# Redesigning a nanobody against an ArsR/SmtB transcription factor

The target was an ArsR/SmtB family transcription factor from Thermodesulfobacteriota.

Target sequence: MEQIDPNKLQKNAKKAAGLLKSMSHPSRLMVLCHLMNGECPVSVLNKAVPLSQSALSQHLASLRDAGLVETRRESQIIHYRLNSEAVADILQVLYRIYCKPKNEEELT

Starting nanobody, numbered sequentially from its first residue: EVQLQASGGGLVQAGGSLRLSCAASRSLRVFVRIGWYRQAPGKQRELVASIASDGETKYPDSVKGRFAISRDNAENTVYLQMNSLKPEDTAVYYCNTEGFLGKQFWGQGTQVTVSS

A model of the two together, with the target as the first chain:
Amino acid sequence: MEQIDPNKLQKNAKKAAGLLKSMSHPSRLMVLCHLMNGECPVSVLNKAVPLSQSALSQHLASLRDAGLVETRRESQIIHYRLNSEAVADILQVLYRIYCKPKNEEELT
Amino acid sequence: EVQLQASGGGLVQAGGSLRLSCAASRSLRVFVRIGWYRQAPGKQRELVASIASDGETKYPDSVKGRFAISRDNAENTVYLQMNSLKPEDTAVYYCNTEGFLGKQFWGQGTQVTVSS
């Protein structure tokens, strides 16, 4: 008789829920979408995302603490970049659902 | 910054085959769609093949059944297998990626010449 291992399923669910919780803010999703296109200095992110500098800094710190982004220092400029393949995959799904035009040109 | 390097073009006889490669400087996971376009002299650039992040492919009728797009995420490379080539397939072939928020990235072209 085979048994399902509910502890393994629960452990994986907790890991997935933690990732989703870290992403689950509109401002964080906007930041992550911009980082899909390449690393970005904080000043460029702040122009692209409608947040105060302090609110943006708090979201970036939370994303970094969760391991979803990382930094690179160039002289006095701090660049942020995406640091999660899982986040990239999730963003692709969300973008397809919410941002893809329904009537995208068809190739026949 | 995204760099795309296309290669594999050349001269081939009608009915022959070529495989084009496009090496990306970033993970293919960050692109919404990846495609191949071509442009013959005096003509507009046209889509030849594309593959979306979920694996969906699209081809125009002019190449459907003869061309196949594929990708290798481990090598950050996209391929275009071109079979049963015809003289009308002669063109410069470009790889392109669509990023998020409408961002587009283009590679340099590679010449494909199909002689009769």

Every structure and binding outcome below was computed by a model; none was measured in an experiment.

## Step 1: Y59F and F105W

The first parent was the starting nanobody. Y59F altered a CDR2 residue, Tyr59, that had no steady contact with the target. F105W altered a CDR3 residue, Phe105, that only grazed the target's Asn37.

As a variant of the parent, the double change was predicted to be a stronger binder of the target. Phe59 still made no steady contact, while Trp105 packed against Asn37. The larger aromatic surface of tryptophan may have helped, although the two changes were not separated. Both were carried forward, so the new parent had Phe59 and Trp105.

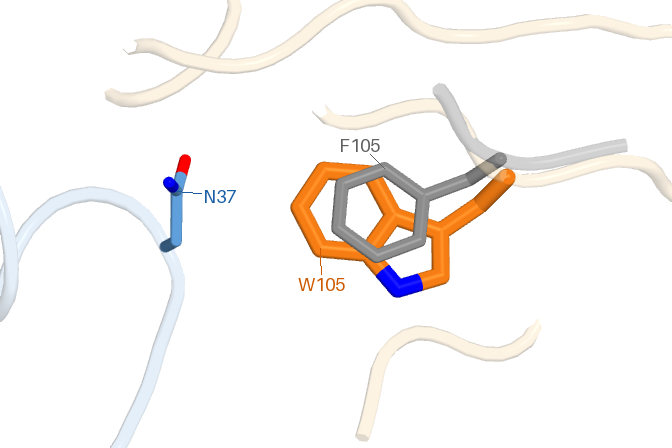
Close-up of F105W, with the old side chain in gray, the new one in orange and the target's Asn37 in blue. These views use one predicted model apiece and draw its polar contacts as dashes; only those that persist from model to model count as bonds in the text.

## Step 2: R26G and R29Y

Both changes fell in CDR1. The side chain of Arg26 hydrogen-bonded to the backbone of the target's Met36. Arg29 packed against Glu85 and formed salt bridges with Glu85 and Asp89, while its backbone hydrogen-bonded to Gln92.

The interface with the target after R26G and R29Y was predicted to be far less stable. The model could not place this variant reliably, so its new contacts cannot be described. A likely reason is charge: neither glycine nor tyrosine can replace an arginine's positive charge beside the acidic Glu85 and Asp89. The pair does not show which loss mattered more. The parent stayed as it was.

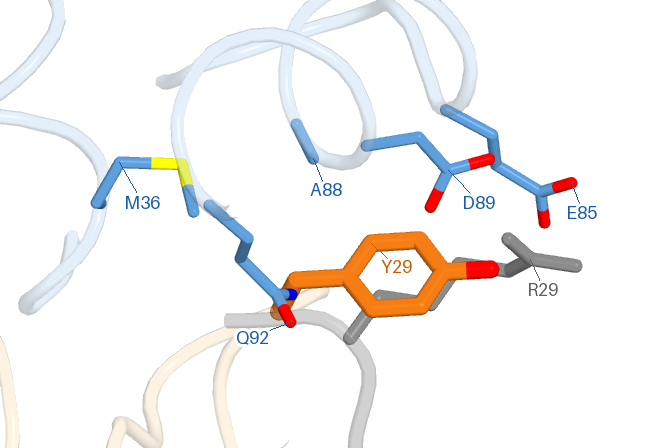
Close-up of R29Y, with the target's Met36, Glu85, Ala88, Asp89 and Gln92.

## Step 3: S53T and K103N

In CDR2, Ser53 packed against the target's Gln92 and hydrogen-bonded to it. In CDR3, Lys103 packed against Asn37. S53T kept a hydroxyl group but added bulk; K103N replaced a long, charged side chain with a shorter, neutral one.

Binding of this binder to the target, given S53T and K103N, was expected to drop sharply. The prediction gave no trustworthy position for the complex, leaving no contacts to compare. Extra bulk at 53 or lost reach at 103 could be to blame, but the result does not tell them apart. The parent was kept.

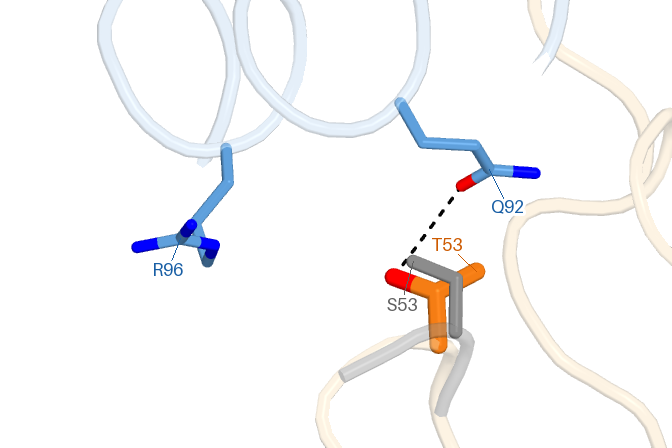
Close-up of S53T, with the target's Gln92 and Arg96.

## Step 4: V30S and W105F

Val30, in CDR1, packed against the target's Met36, and Trp105, in CDR3, packed against Asn37. V30S put a small polar side chain in place of a nonpolar one, while W105F restored the starting residue at 105.

As a variant of the parent, the double change was predicted to be a weaker binder of the target. Ser30 made only slight contact with Met36 and Gln92, and Phe105 only slight contact with Asn37. The binder's Ser53 also lost its packing on Gln92. The likeliest reason is lost contact area, with the two changes sharing the blame in unknown proportion. Neither was carried forward.

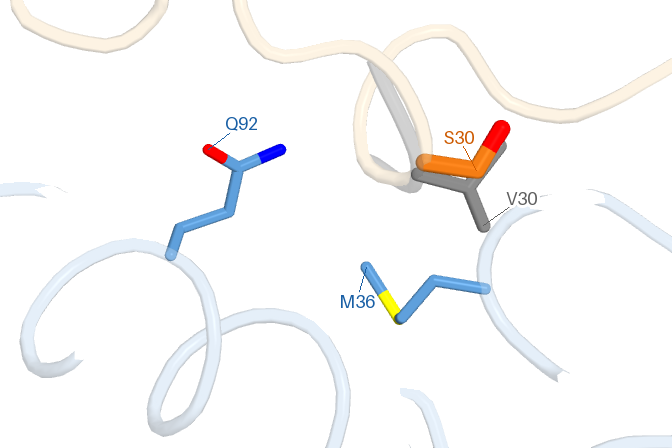
Close-up of V30S, with the target's Met36 and Gln92.

## Step 5: K103R and W105F

Both CDR3 residues, Lys103 and Trp105, packed against the target's Asn37. K103R preserved the positive charge, and W105F again swapped one aromatic ring system for a smaller one.

The interface with the target after K103R and W105F was predicted to be less stable. Arg103 and Phe105 both still packed against Asn37, but elsewhere the binder's Asp54 lost its salt bridge with the target's Arg96. The smaller aromatic surface at 105 may have contributed, though the surviving contacts do not settle the matter. The parent retained Lys103 and Trp105.

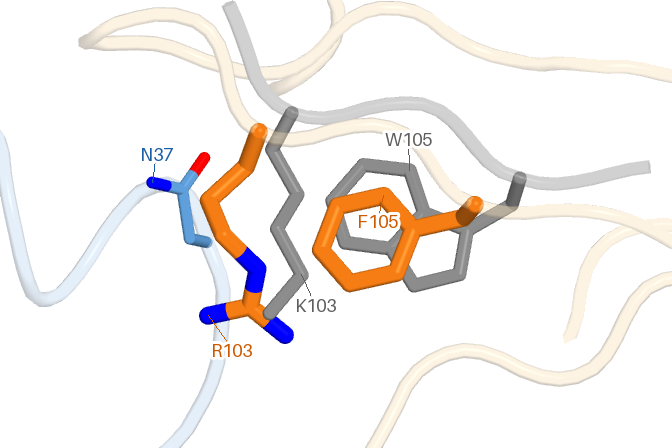
Close-up of K103R and W105F, with the target's Asn37.

## Step 6: V32I

Val32, in CDR1, packed against the target's Tyr95. V32I made this nonpolar side chain slightly larger.

Binding of this binder to the target, given V32I, was predicted to stay about level. Ile32 still packed against Tyr95, which probably explains the small effect: one nonpolar side chain had replaced another. The backbone hydrogen bond from the binder's Leu101 to Tyr95 disappeared from the model without a clear predicted cost. With no gain to justify the change, the parent kept Val32.

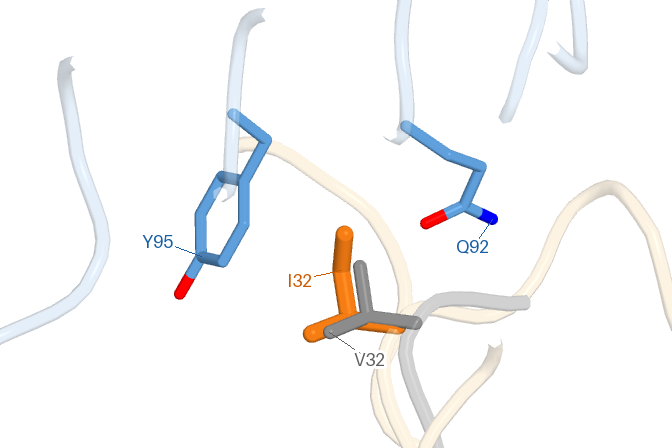
Close-up of V32I, with the target's Gln92 and Tyr95.

## Step 7: W105Q

Trp105 packed against the target's Asn37 from CDR3. W105Q, made alone, replaced its broad aromatic side chain with a smaller polar one.

As a variant of the parent, W105Q was predicted to be a much weaker binder of the target. No dependable arrangement of the complex emerged, so any contact made by Gln105 is unknown. Glutamine could in principle hydrogen-bond with asparagine, but it lacks tryptophan's aromatic surface, and that loss is the likelier reason. The parent was unchanged.

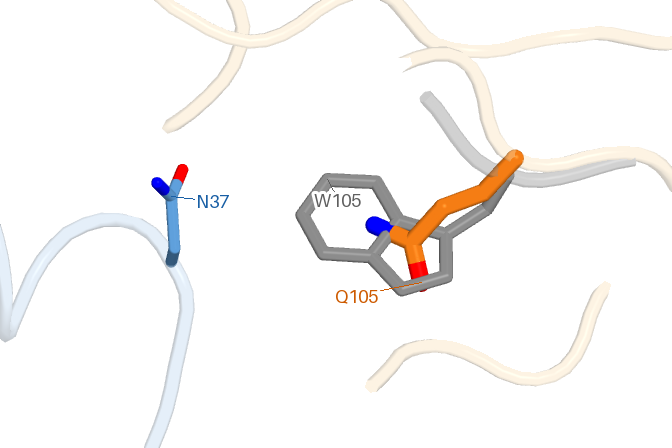
Close-up of W105Q, laid onto the earlier design's pose, with the target's Asn37.

## Step 8: R29T and F100Y

Arg29, in CDR1, held its salt bridges with the target's Glu85 and Asp89. Phe100, in CDR3, packed against Cys33, Met36, Leu91, Gln92 and Tyr95, and its backbone hydrogen-bonded to Asn37. R29T removed a charge; F100Y added a hydroxyl group to an aromatic ring.

The interface with the target after R29T and F100Y was predicted to be far less stable. The modelled placement was too uncertain to read contacts from. Losing the positive charge at 29 offers a plausible reason, but F100Y may also have contributed. Neither change entered the parent.

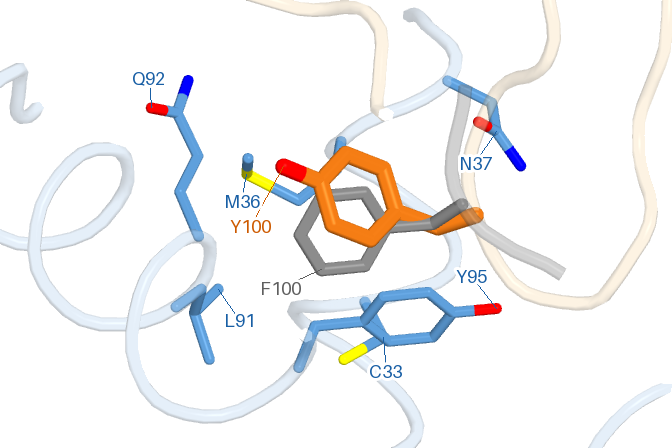
Close-up of F100Y, with the target's Cys33, Met36, Asn37, Leu91, Gln92 and Tyr95.

## Step 9: R26I and F100Q

The side chain of Arg26 hydrogen-bonded to the backbone of the target's Met36, and Phe100 packed into the largely nonpolar patch around Cys33, Met36, Leu91 and Tyr95. R26I placed a nonpolar residue in CDR1, while F100Q placed a polar one in CDR3.

Binding of this binder to the target, given R26I and F100Q, was expected to drop sharply. The model again failed to settle on a reliable complex. Both changes ran against the local chemistry: isoleucine's side chain cannot hydrogen-bond, and glutamine suits a nonpolar patch poorly. Their separate costs remain unknown, and the parent stood.

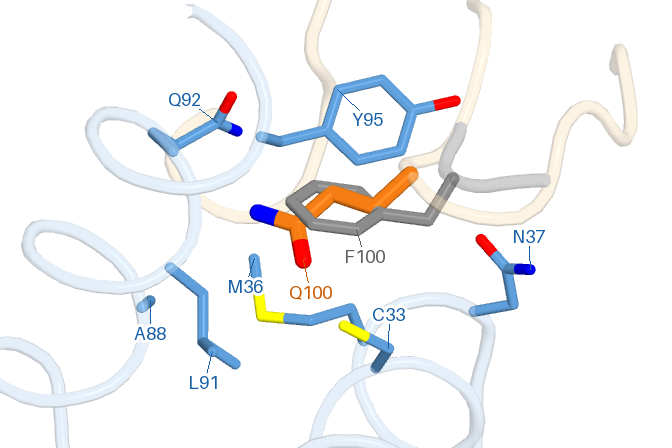
Close-up of F100Q, laid onto the earlier design's pose, with the target's Cys33, Met36, Asn37, Ala88, Leu91, Gln92 and Tyr95.

## Step 10: R26T and F100V

The same two binder positions changed again. R26T put a shorter polar side chain where Arg26 had reached the backbone of the target's Met36. F100V kept position 100 nonpolar but removed the ring that packed against Cys33, Met36, Leu91, Gln92 and Tyr95.

As a variant of the parent, the double change was predicted to be a much weaker binder of the target. Its position on the target was not resolved with confidence. Both replacements were smaller than the originals, so lost reach and lost packing are reasonable suspects, though not separable ones. The parent kept Arg26 and Phe100.

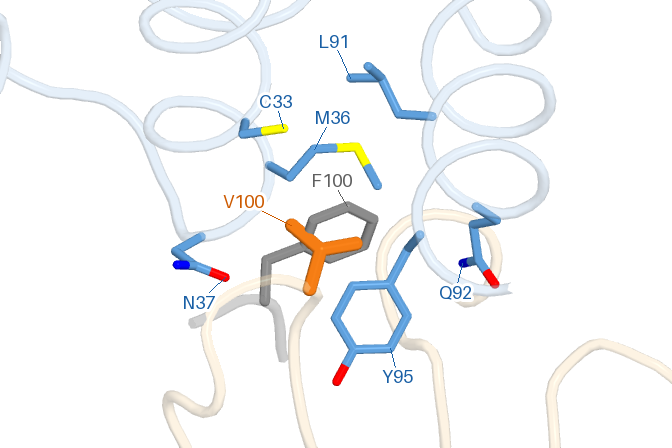
Close-up of F100V, with the target's Cys33, Met36, Asn37, Leu91, Gln92 and Tyr95.

## Step 11: S53P and F100Y

Ser53, in CDR2, packed against and hydrogen-bonded to the target's Gln92. Phe100 filled its patch in CDR3. S53P removed the hydroxyl group, and F100Y added one.

The interface with the target after S53P and F100Y was predicted to be less stable. Pro53 still packed against Gln92 but lost the hydrogen bond. Tyr100 kept Met36, Gln92, Tyr95 and the backbone bond to Asn37, but lost Cys33 and Leu91.

The whole binder also shifted. Its Val32 and Arg33 packed against the target's Pro101, and Arg33 hydrogen-bonded to Asn103. In exchange, Arg29 lost its contacts with Glu85, and Val30 lost Met36. The new contacts apparently did not repay those losses. The parent stayed in place.

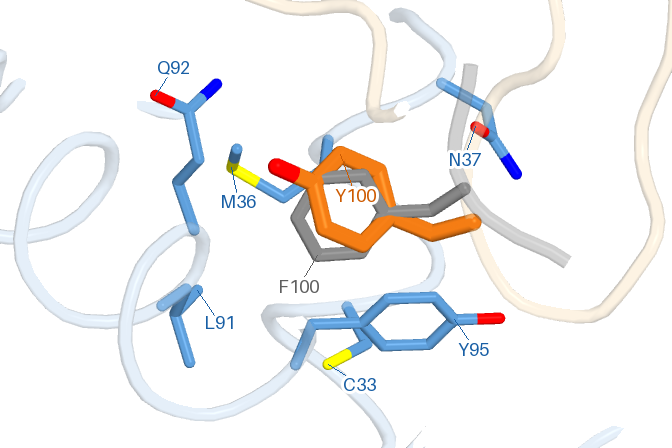
Close-up of F100Y, with the target's Cys33, Met36, Asn37, Leu91, Gln92 and Tyr95.

## Step 12: D54E

Asp54, in CDR2, packed against the target's Arg96 and formed a salt bridge with it. D54E lengthened the side chain and kept its negative charge.

Binding of this binder to the target, given D54E, was predicted to stay about level. Glu54 still packed against Arg96, although the salt bridge was no longer seen. Keeping a negative charge near the arginine may explain why little changed. Asp54 remained in the parent.

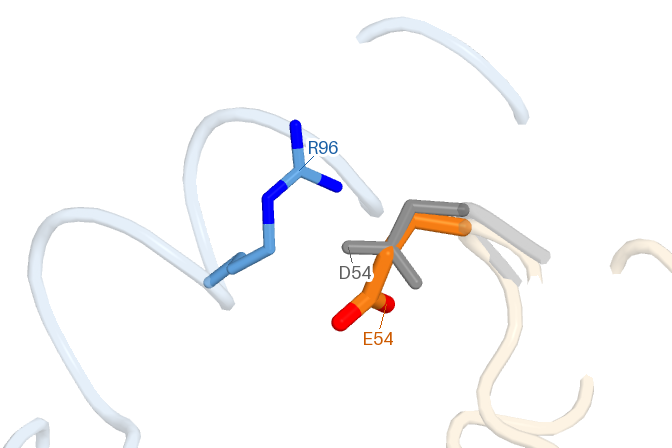
Close-up of D54E, with the target's Arg96.

## Step 13: L101F

Leu101, in CDR3, packed against the target's His34, and its backbone hydrogen-bonded to Tyr95. L101F replaced a branched nonpolar side chain with an aromatic one.

As a variant of the parent, L101F was predicted to be a stronger binder of the target. Phe101 packed against both Cys33 and His34, and the backbone bond to Tyr95 remained. The added contact with Cys33 probably reflects the larger nonpolar surface. Because this change was made alone, the predicted gain belongs to it. Phe101 joined Phe59 and Trp105 in the parent.

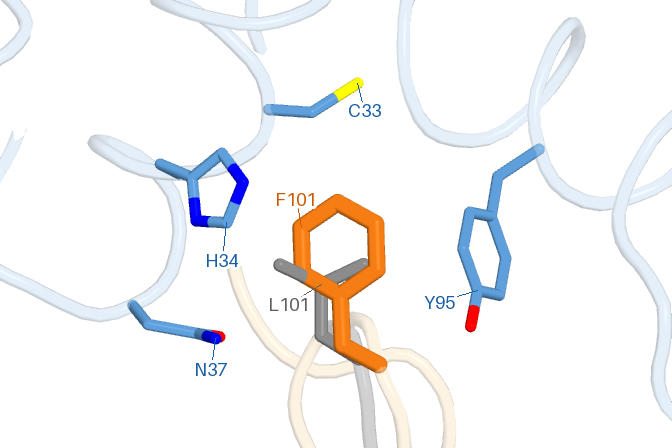
Close-up of L101F, with the target's Cys33, His34, Asn37 and Tyr95.

## Step 14: R26N and F101L

Arg26 still hydrogen-bonded through its side chain to the backbone of the target's Met36, and Phe101 packed against Cys33 and His34. R26N shortened the CDR1 side chain and removed its charge; F101L restored the earlier leucine in CDR3.

The interface with the target after R26N and F101L was predicted to be far less stable. Asn26 made no steady contact. Leu101 packed against His34 but lost Cys33 and the backbone bond to Tyr95. The fall looked larger than the gain that L101F alone had brought, so losing Arg26 probably carried a cost of its own. The parent kept both residues.

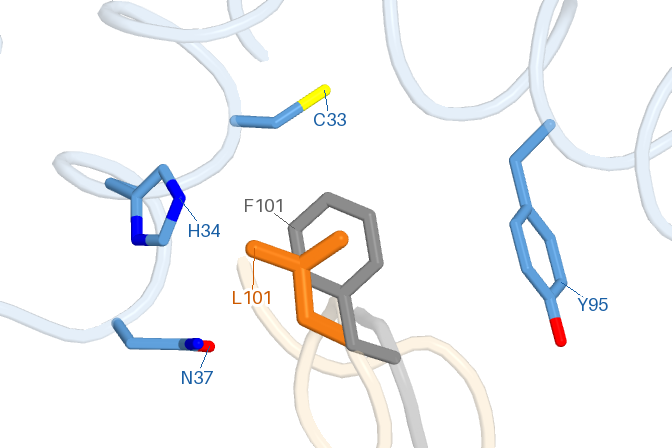
Close-up of F101L, with the target's Cys33, His34, Asn37 and Tyr95.

## Step 15: V32Y

Val32 packed against the target's Tyr95 from CDR1. V32Y introduced a larger aromatic side chain with a hydroxyl group.

Binding of this binder to the target, given V32Y, was predicted to stay about level. Tyr32 packed against Tyr95 and Glu104 and hydrogen-bonded to Glu104, while the binder's Arg33 gained a salt bridge with Glu104. The contacts do not explain why these additions brought no clear benefit. The parent kept Val32.

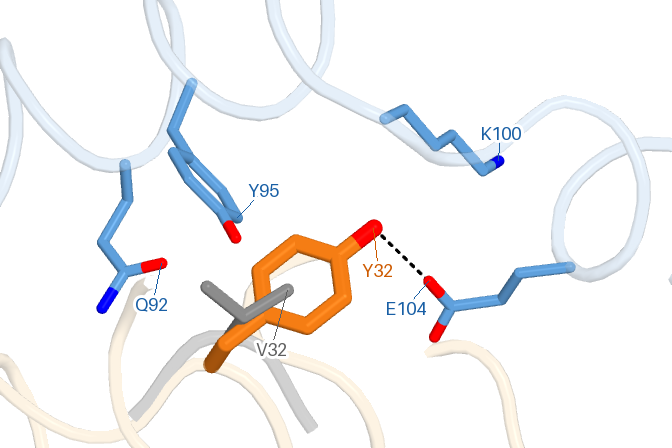
Close-up of V32Y, with the target's Gln92, Tyr95, Lys100 and Glu104.

## Step 16: F31W and F100I

Phe31, in CDR1, contacted the target's Gln92 through a backbone hydrogen bond. Phe100 packed against Cys33, Met36, Leu91, Gln92 and Tyr95. F31W enlarged one aromatic side chain, while F100I replaced the other with a nonpolar, non-aromatic one.

As a variant of the parent, the double change was predicted to be a much weaker binder of the target. Its modelled pose was too doubtful to interpret. Loss of the ring at 100 is a plausible reason, but extra bulk at 31 could also have interfered. The parent did not change.

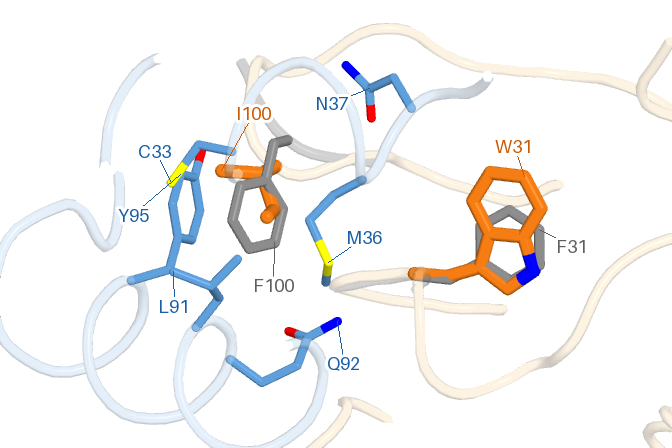
Close-up of F100I and F31W, laid onto the earlier design's pose, with the target's Cys33, Met36, Asn37, Leu91, Gln92 and Tyr95.

## Step 17: V32Y and G102D

Val32 packed against the target's Tyr95, and Gly102, in CDR3, made only slight contact with the same residue. V32Y returned, this time with G102D, which introduced a negative charge.

The interface with the target after V32Y and G102D was predicted to be more stable. Tyr32 packed against Tyr95, Arg96 and Lys100. Asp102 formed a salt bridge with Lys100, as did the binder's Glu98. Opposite charges meeting at Lys100 are the likely reason. V32Y alone had left predicted binding level, so the gain seems to depend on G102D, either by itself or together with Tyr32. Both changes entered the parent.

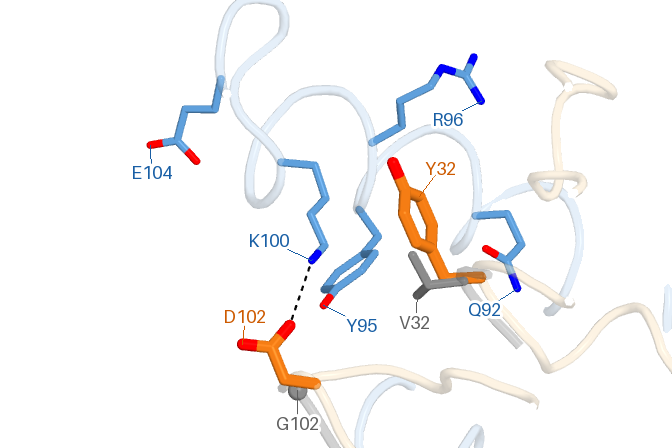
Close-up of V32Y and G102D, with the target's Gln92, Tyr95, Arg96, Lys100 and Glu104.

## The final design

The last parent was the best design overall, and was predicted to bind far better than the starting nanobody. It carried V32Y, Y59F, L101F, G102D and F105W.

Final sequence: EVQLQASGGGLVQAGGSLRLSCAASRSLRVFYRIGWYRQAPGKQRELVASIASDGETKFPDSVKGRFAISRDNAENTVYLQMNSLKPEDTAVYYCNTEGFFDKQWWGQGTQVTVSS

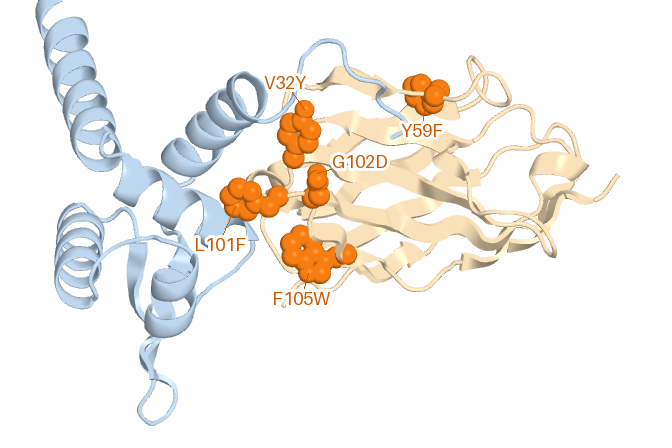
The whole final complex, with the target in pale blue, the binder in pale orange and the side chains that differ from the start as orange spheres.

## What this target wants from a binder

The predictions favor aromatic side chains in CDR3. Phe100 sits at the center, against Cys33, Met36, Leu91, Gln92 and Tyr95 of the target. Every variant with tyrosine, glutamine, valine or isoleucine there was predicted to be worse, though always alongside another change. Phenylalanine at 101 has the clearer support, having been tested alone. At 105, tryptophan is favored over glutamine by a single change, and over phenylalanine by paired ones.

In CDR1, the predictions favor arginine at 26, for the backbone of Met36, and at 29, for the acidic Glu85 and Asp89. Every replacement tried at either position came with a large predicted loss, again in pairs. A nonpolar residue at 30 suits Met36, though the evidence against serine is also shared.

Negative charge is favored near the target's basic residues: Asp102 and Glu98 near Lys100, and Asp54 near Arg96, where glutamate seemed to serve about as well. Position 32 tolerated valine, isoleucine and tyrosine, with tyrosine part of a gain only beside Asp102. Ser53 is best left alone, since threonine and proline both appeared in weaker variants, as is Lys103, whose replacements were likewise tested only in pairs.

The main things to avoid are removing the arginines at 26 and 29, shrinking the aromatic residues at 101 and 105, and giving up phenylalanine at 100. Negative charge also needs careful placement: the binder's Glu56 lies close to the target's Glu106, a pairing of like charges that may be slightly unfavorable.